Nanobody design against an Archaeoglobus Nmd3 N-terminal domain-containing protein

Target sequence: MKANSVKHPAIIQLRGEVGDRVEEVLKIVEKTCSDFEVENDDGVNIYVSDVNEARKVISKIKRVARVSVKMSTKYAGLRRGRVRTLFVYCVRFGYDN

Starting nanobody (both chains numbered sequentially): QVQLQESGGGLVQAGGSLRLSCAASGNISSMIFMGWYRQAPGKEREFVASISTYGLTKYADSVKGRFTISRDNAKNTVYLQMNSLKPEDTAVYYCAVGKIWSRRRGQPPDYWGQGTQVTVSS

Predicted starting complex, target first:
């Protein structure tokens, strides 16, 4: 069953030469986010319940690793007349600056 | 198409210890967590502990400080060290695996083992 985008409006995707850094990133996520889910679907996906918490995680990753970050948005449906947006942050490891 | 084999259950006196093991085989590459659930007679199956392939752990409040979950990723094996056992811990313990690990939400595992009996006598 896929994560419910209403409850997890932000996705952090770990891509590229991630290697052993997944554990390091998940420690950052655990300390920063009140709720999250993890899956590995041809790459690690981290579903976060708060977009601001996701942005804090990305900031912390940048302090400890060289990454490129691409943000995109997806329409995630309509609830009570309001457009819901899914924020996707693709974090690619192994980039030389 | 996933097989889970539990071992290590048995009879133990209150205050004692047991170590459960569960080996997973088959098509397990997409499984993100392994864990333990238990079911006492006449009760609903309840969560005990889980560990992700990346070392994230989660415990039921009733077992925190007494039980420790660990895993050997090379062997696809999870262990549950159960210390300071109480009669209330008596149950069938089921190994489980799943594709999504959630910090707060209980999602059903995708596969279950056959279960191993743990009996704690006074």
């Amino acid at each position: 069953m896929k994560a419910n985008s209403v409850k997890h409006p932000a996705i952090i995707q770990l891509r590229g030469e991630v290697g052993d850094r997944v554990e390091e990133v998940l420690k950052i996520v655990e300390k920063t986010c009140s709720d999250f889910e993890v899956e590995n679907d041809d790459g690690v996906n981290i579903y976060v319940s708060d977009v601001n918490e996701a942005r804090k995680v990305i900031s912390k990753i940048k302090r400890v690793a060289r990454v490129s970050v691409k943000m995109s948005t997806k329409y995630a449906g309509l609830r009570r007349g309001r457009v819901r947006t899914l924020f996707v942050y693709c974090v690619r490891f192994g980039y030389d600056n | 198409q996933v097989q889970l084999q539990e071992s290590g259950g048995g009879l133990v006196q209150a205050g004692g210890s047991l170590r459960l093991s569960c080996a997973a085989s088959g098509n397990i590459s997409s499984m993100i967590f392994m864990g333990w659930y238990r079911q006492a007679p006449g009760k609903e199956r309840e969560f005990v502990a889980s560990i992700s392939t990346y070392g994230l752990t989660k415990y039921a409040d009733s077992v925190k400080g007494r039980f420790t979950i660990s895993r050997d990723n090379a062997k696809n094996t999870v262990y549950l060290q159960m210390n300071s056992l109480k009669p209330e811990d008596t149950a069938v313990y089921y190994c489980a695996v799943g594709k999504i690990w959630s910090r707060r939400r209980g999602q059903p595992p995708d596969y279950w083992g056959q279960g191993t009996q743990v009996t704690v006598s006074s």

All structures and outcomes below are unverified predictions from a structural model, not measurements.

Mutant 1. Tyr54→Leu with Ser102→Asp vs. the starting design: a large predicted advantage to the starting design. In CDR2, Tyr54 had rested on target Val22, Leu26 and Val44 and hydrogen-bonded to target Asn40, while Ser102 in CDR3 lay against target Glu37. The mutant could not be placed reliably. Losing the ring or putting an acid beside a glutamate could each explain the result.

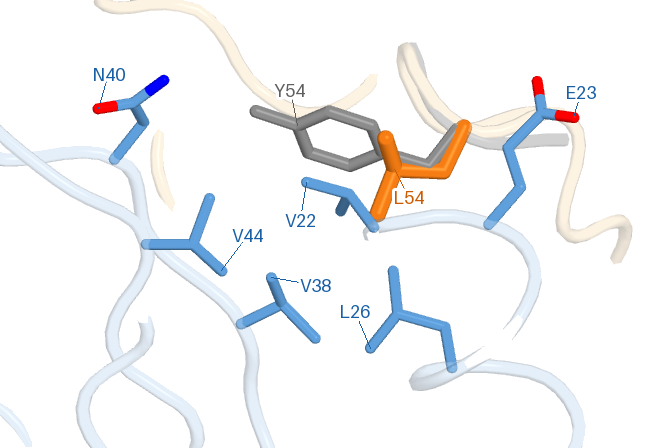
Tyr54→Leu, laid onto the earlier pose, near target Val22, Leu26, Asn40 and Val44, with the old side chain gray, the new one orange and target residues blue. Only one of the repeated predictions is pictured each time, with dashes for its possible hydrogen bonds; the text counts only contacts that most of the models share.

Mutant 2. Benchmarked against the current lead, still the starting design, Ile32→Pro ranked lower for predicted binding. Ile32 in CDR1 had packed against Val38 and Glu39 on a target strand. No dependable pose emerged, but proline has less reach and restricts the backbone, either of which might have disturbed that fit.

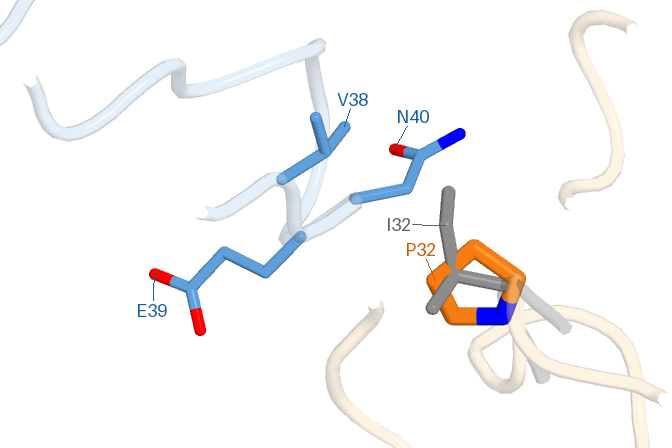
Ile32→Pro beside target Val38, Glu39 and Asn40.

Mutant 3. The modeled complex suggested that Arg103→Thr left binding about the same, and the current lead was kept. In CDR3, threonine gave up arginine's salt bridge to target Glu30 but preserved the backbone pairing with target Phe36 and hydrogen-bonded to target Asp35. Binder Arg104 gained a salt bridge to that aspartate, while binder Arg105 and Gln107 let go of target Glu37. Gains and losses may have balanced.

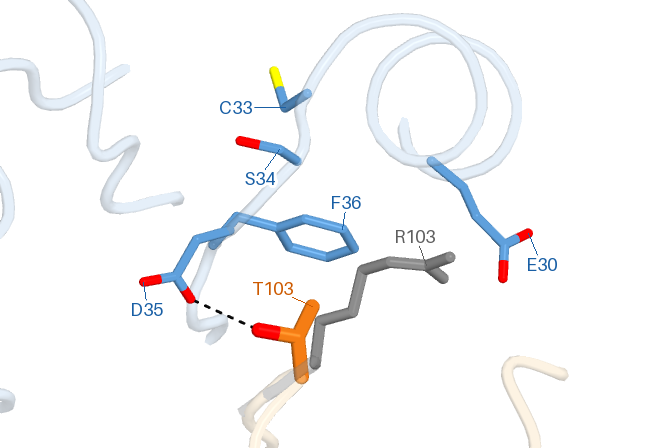
Arg103→Thr with target Glu30, Asp35 and Phe36.

Mutant 4. The Arg105→Glu change seemed to help predicted binding, and this mutant became the current lead. Arg105 in CDR3 had formed a salt bridge with target Glu37 but also sat near the positive charge of target Lys7. Glutamate only grazed that lysine, so relief of repulsion was a plausible cause. Target Glu37 also traded its hydrogen bond with binder Gln107 for one with binder Ser102.

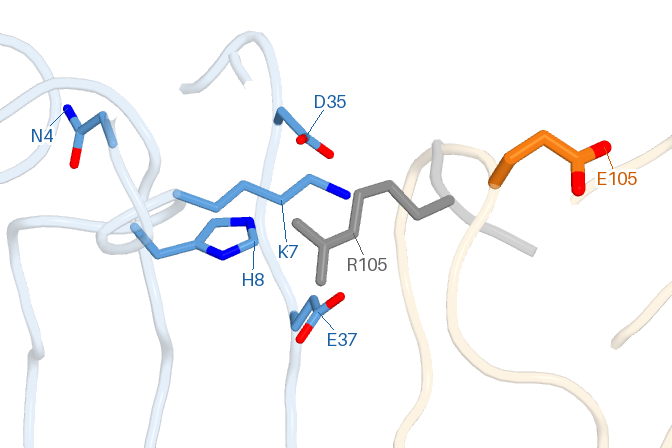
Arg105→Glu with target Lys7, Asp35 and Glu37.

Mutant 5. Per the model, Ile32→Pro with Arg103→Asn probably lowered affinity relative to the current lead. Proline barely reached target Val38 and Glu39. Asparagine hydrogen-bonded to the backbone of target Ser34 and Phe36 but lacked the salt bridge to target Glu30, and binder Leu56 slipped off target Glu30 and Phe36. Proline had been unfavorable alone, so the loss could not be pinned on asparagine.

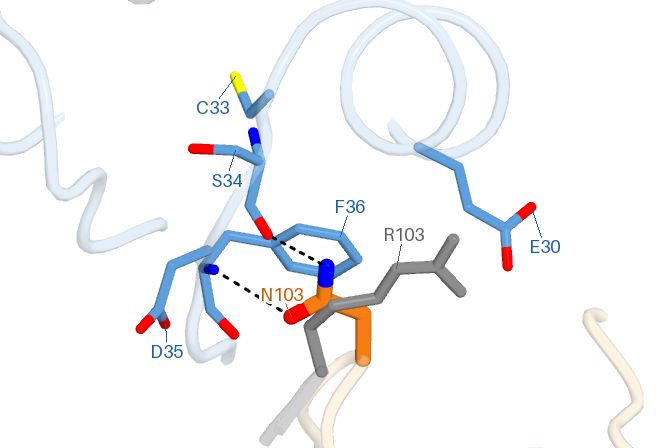
Arg103→Asn with target Glu30, Ser34 and Phe36.

Mutant 6. Ser52→Thr with Thr53→Tyr vs. the current lead: predicted advantage to the mutant, which took over as lead. Neither new CDR2 residue touched the target consistently, and Thr53 had only brushed target Glu23. Neighboring binder Tyr54 even lost contact with target Val38 and its hydrogen bond to target Asn40. The contacts did not explain the gain, though an effect on loop shape was possible.

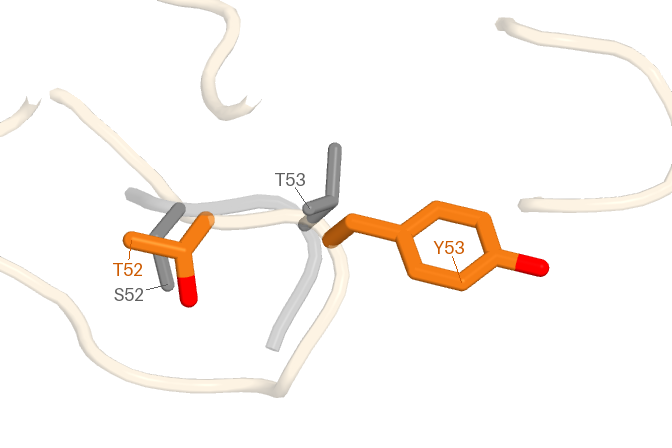
Ser52→Thr and Thr53→Tyr, with no target residue close enough to draw.

Mutant 7. Compared with the current lead, Arg103→Asn with Arg104→Ser ranked higher for predicted binding, and both changes were carried forward. Arg103 had by now lost its salt bridge. Asparagine kept the backbone pairing with target Phe36, hydrogen-bonded to the backbone of target Ser34 and Phe36, and packed against target Asp35. Serine replaced Arg104's bond to the target Ser34 backbone with one to target Asp35. Short polar side chains appeared to suit this edge of the target, although neither change could be credited alone.

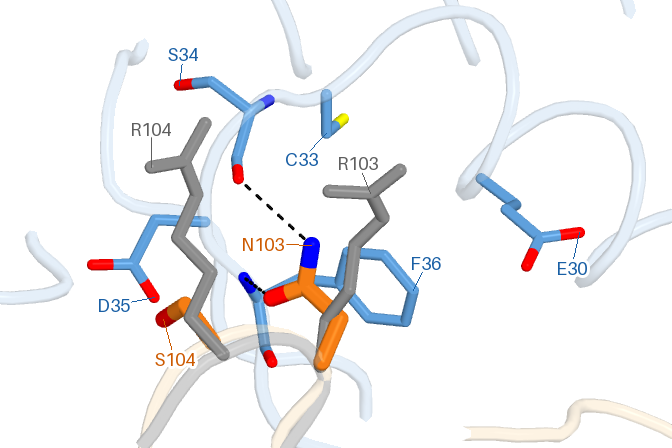
Arg103→Asn and Arg104→Ser along target Ser34, Asp35 and Phe36.

Mutant 8. Modeling suggested that Ile32→Pro with Lys99→Leu greatly loosened binding relative to the current lead. Ile32 had rested on target Val38, and Lys99 in CDR3 had been at the fringe of target Val38, Glu39 and Asn40. Together the changes removed a branched side chain and a positive charge near an acidic strand, but the pose was too uncertain to interpret.

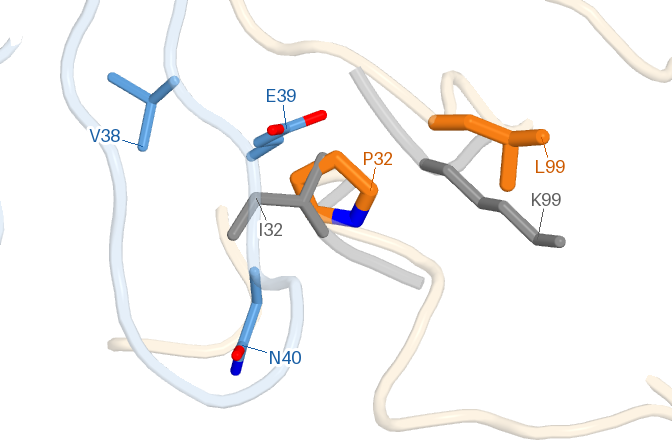
Ile32→Pro and Lys99→Leu with target Val38, Glu39 and Asn40.

Mutant 9. The Leu56→Ser change seemed to hurt predicted binding badly. In CDR2, leucine had bridged Leu26 and Glu30 on the target helix and Phe36 on the adjoining strand. Serine offered only a hydrogen bond to target Glu30, which apparently could not make up for uncovering that largely hydrophobic patch.

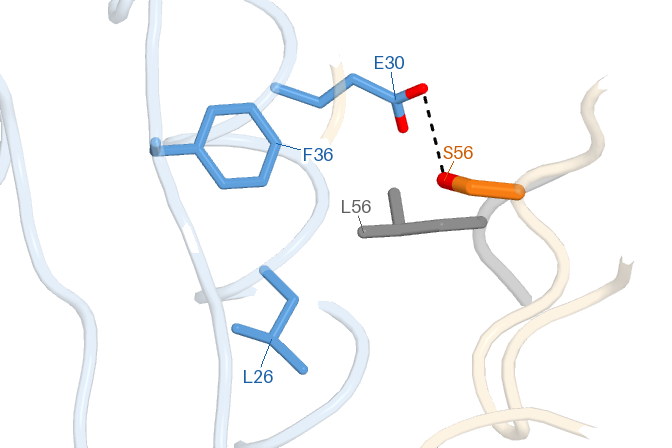
Leu56→Ser with target Leu26, Glu30 and Phe36.

Mutant 10. Per the model, Ser30→His with Tyr54→Trp probably left affinity about level with the current lead, and neither change was kept. In CDR1, histidine hydrogen-bonded to the backbone of target Asn40, a residue serine had barely reached. Tryptophan kept tyrosine's packing on target Val22 and Leu26 and added target Glu23 and Val44, but lacked the hydrogen bond to target Asn40 that tyrosine had regained.

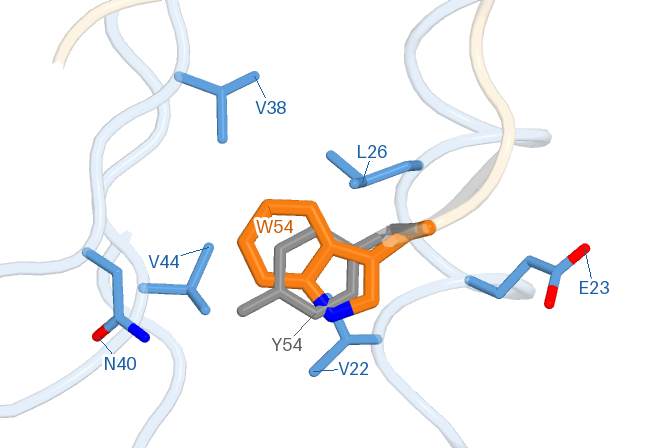
Tyr54→Trp among target Val22, Glu23, Leu26, Asn40 and Val44.

Mutant 11. Ile32→Thr with Trp101→Leu vs. the current lead: a large predicted advantage to the lead. Threonine lay against target Glu39 instead of target Val38. In CDR3, leucine kept the backbone bond to target Val38 and packed on it, but lost tryptophan's contact with target Phe36, as did binder Leu56. Exposing that ring was a plausible cause, though the two changes were not separated.

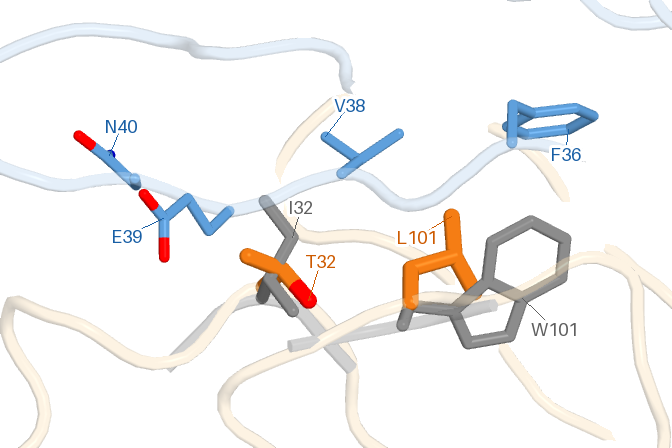
Trp101→Leu and Ile32→Thr with target Phe36, Val38 and Glu39.

Mutant 12. Benchmarked against the current lead, Ser30→His alone ranked about equally for predicted binding and was not adopted. Serine had skimmed target Asn40, and histidine merely skimmed target Asn40 and Asp42, without the hydrogen bond seen in mutant 10. The position appeared too peripheral for this change to matter.

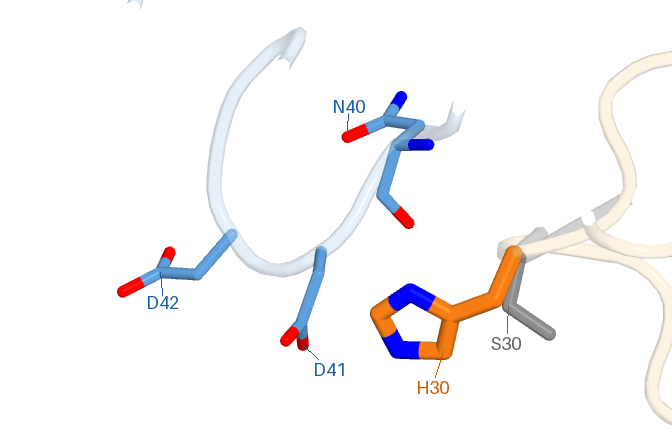
Ser30→His near target Asn40, Asp41 and Asp42.

Mutant 13. The modeled complex suggested that Leu56→Arg with Ile100→Leu bound far more weakly than the current lead. Arginine formed a salt bridge with target Glu30 but abandoned target Leu26 and Phe36, and binder Tyr54 came off target Val22. Leu100 in CDR3 kept isoleucine's contact with target Glu37 and added target Glu39. By analogy with mutant 9, lost hydrophobic packing at position 56 was the likelier cause.

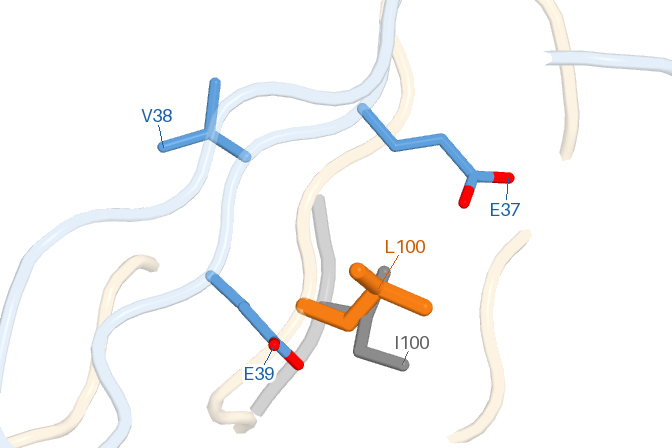
Ile100→Leu with target Glu37, Val38 and Glu39.

Mutant 14. Tyr54→Trp together with Lys99→Leu seemed to hurt predicted binding severely. Tryptophan covered the same target residues as in mutant 10, and Leu99, like lysine, scarcely met the target. Binder Leu56 shifted from target Glu30 and Phe36 toward target Lys27, and binder Ile32 left target Val38. Since tryptophan had been tolerated earlier, suspicion fell on position 99.

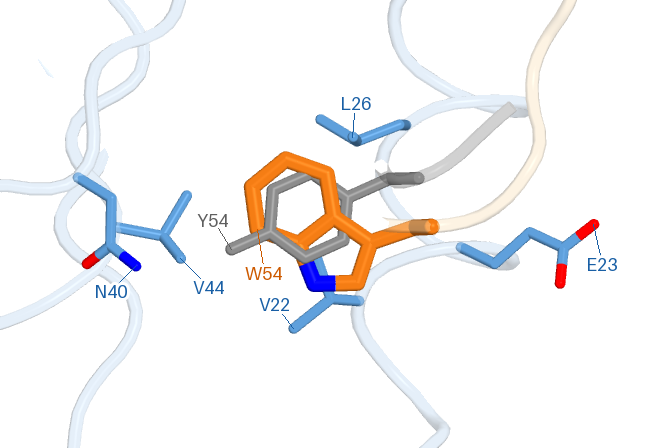
Tyr54→Trp with target Val22, Glu23, Leu26 and Val44.

Mutant 15. Per the model, Ile32→Pro alone probably lowered affinity relative to the current lead. Isoleucine's packing on target Val38 gave way to glancing contact with target Val38, Glu39 and Asn40, and binder Gln107 lost the hydrogen bond to target Glu37 that it had recovered in the lead. As in mutant 2, proline seemed a poor fit for this strand.

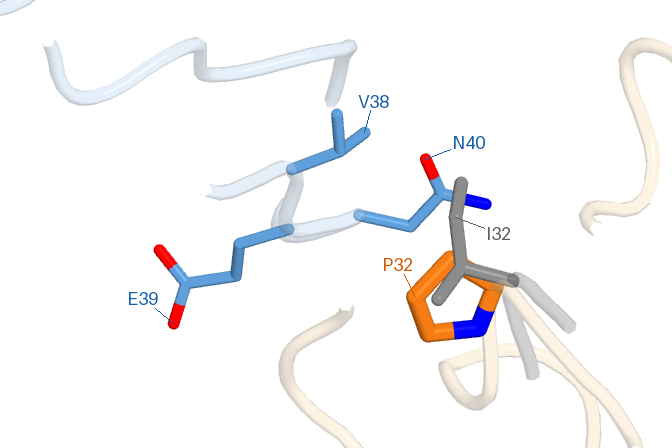
Ile32→Pro facing target Val38, Glu39 and Asn40.

Mutant 16. Tyr54→Trp alone vs. the current lead: roughly a tie in predicted binding, so tyrosine stayed. The larger ring spread over target Val22, Glu23, Leu26, Val38 and Val44 but made no hydrogen bond to target Asn40. Extra packing may have offset that loss, suggesting room for either aromatic residue.

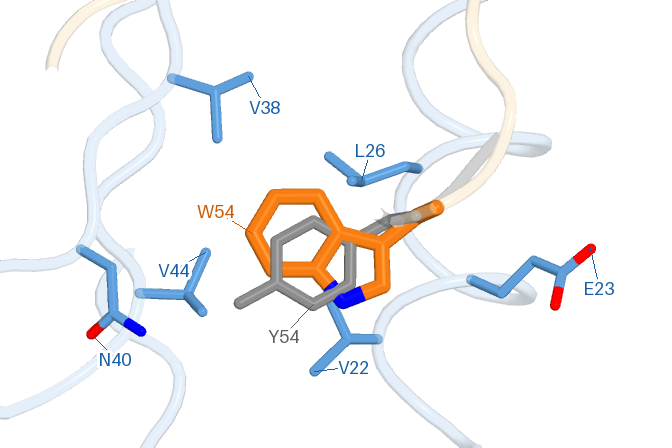
Tyr54→Trp with target Val22, Glu23, Leu26, Val38, Asn40 and Val44.

Mutant 17. Set against the current lead, Lys99→Leu alone ranked far lower for predicted binding, enough to account for mutant 14. Both side chains made only marginal contact around target Val38 and Glu39, although binder Ser104 lost its hydrogen bond to target Asp35. Direct contacts hardly explained so large a drop. Lysine may have supported the CDR3 conformation or attracted the acidic target surface from a distance.

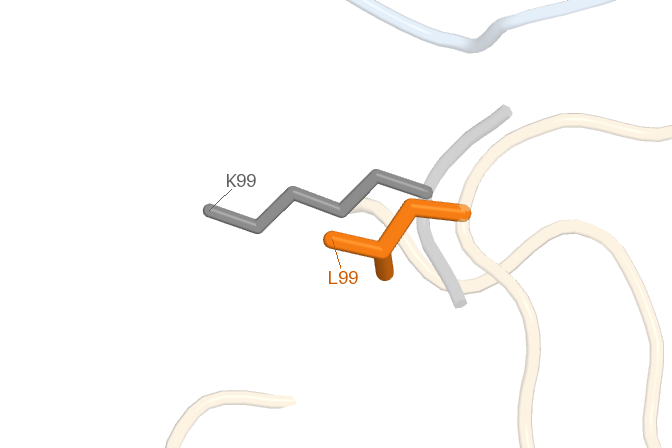
Lys99→Leu, with no target residue close enough to draw.

Mutant 18. Modeling suggested that Ile32→Pro with Pro108→Glu sharply loosened binding relative to the current lead. Pro32 again only brushed the target strand, and binder Gln107 again lost target Glu37. Position 108 in CDR3 made no lasting contact with either side chain. The drop exceeded that of Ile32→Pro alone, so added loop flexibility or negative charge may have contributed.

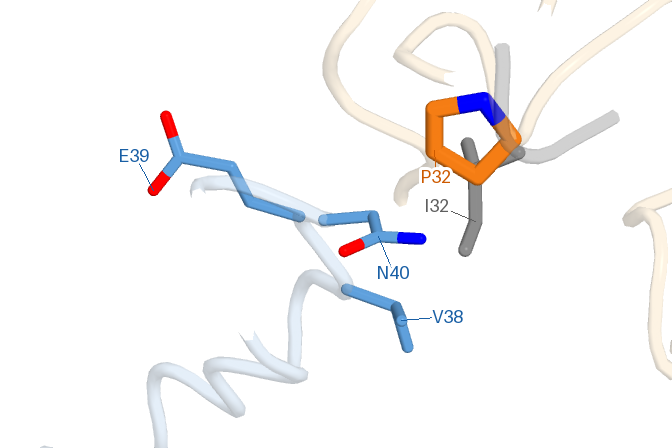
Ile32→Pro near target Val38, Glu39 and Asn40.

Mutant 19. Ser30→His combined with Leu56→Ser seemed to hurt predicted binding greatly. Histidine hydrogen-bonded to the backbone of target Asn40, but Ser56 lost target Phe36 and hardly reached target Leu26 and Glu30. Given mutants 9 and 12, the missing leucine was the probable cause.

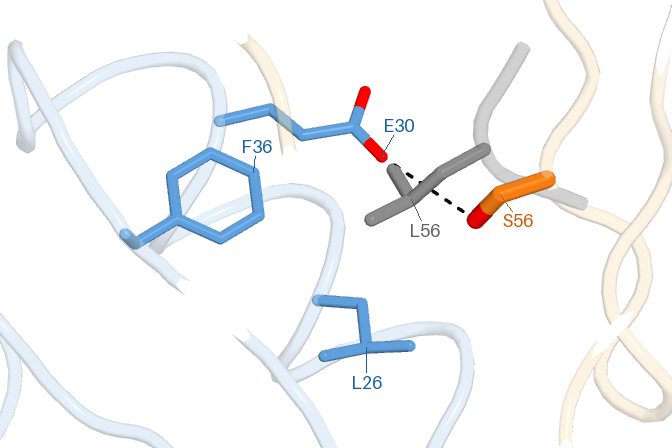
Leu56→Ser near target Leu26, Glu30 and Phe36.

The best design overall was mutant 7, carrying Ser52→Thr, Thr53→Tyr, Arg103→Asn, Arg104→Ser and Arg105→Glu. It ranked far above the starting design for predicted binding, with a confidently modeled interface.

Final sequence: QVQLQESGGGLVQAGGSLRLSCAASGNISSMIFMGWYRQAPGKEREFVASITYYGLTKYADSVKGRFTISRDNAKNTVYLQMNSLKPEDTAVYYCAVGKIWSNSEGQPPDYWGQGTQVTVSS

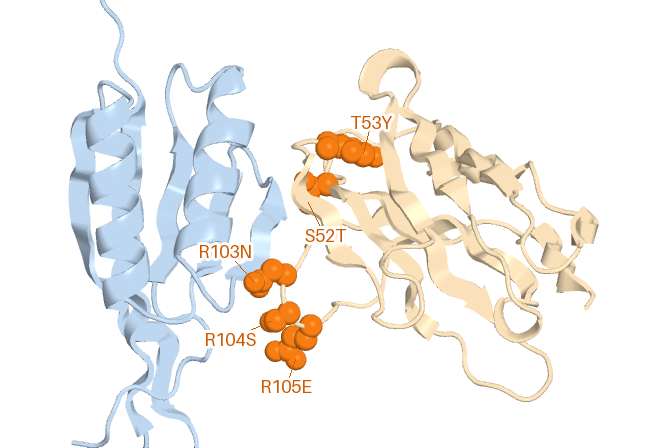
The final complex, with the target pale blue, the binder pale orange and side chains that differ from the start as orange spheres.

The predictions favored a binder that covered the target's hydrophobic helix and strand surface and paired with the strand's backbone. That meant tyrosine or tryptophan at binder position 54 over target Val22 and Leu26, Leu56 across target Leu26 and Phe36, and Ile32 on target Val38. The favored design also kept Trp101 on target Phe36 and Ile100 on target Glu37, with binder positions 101 and 103 making backbone bonds to target Val38 and Phe36.

Near target Ser34 and Asp35, the predictions favored the short polar pair Asn103 and Ser104. They preferred glutamate to arginine at binder position 105, which in the final model formed a salt bridge with target Lys7 despite lying near target Asp35. Binder Lys99 and the Thr52 and Tyr53 pair were worth keeping despite little direct contact. The changes to avoid were proline at 32, leucine at 99, and trading hydrophobic packing at 56 for a polar bond to target Glu30.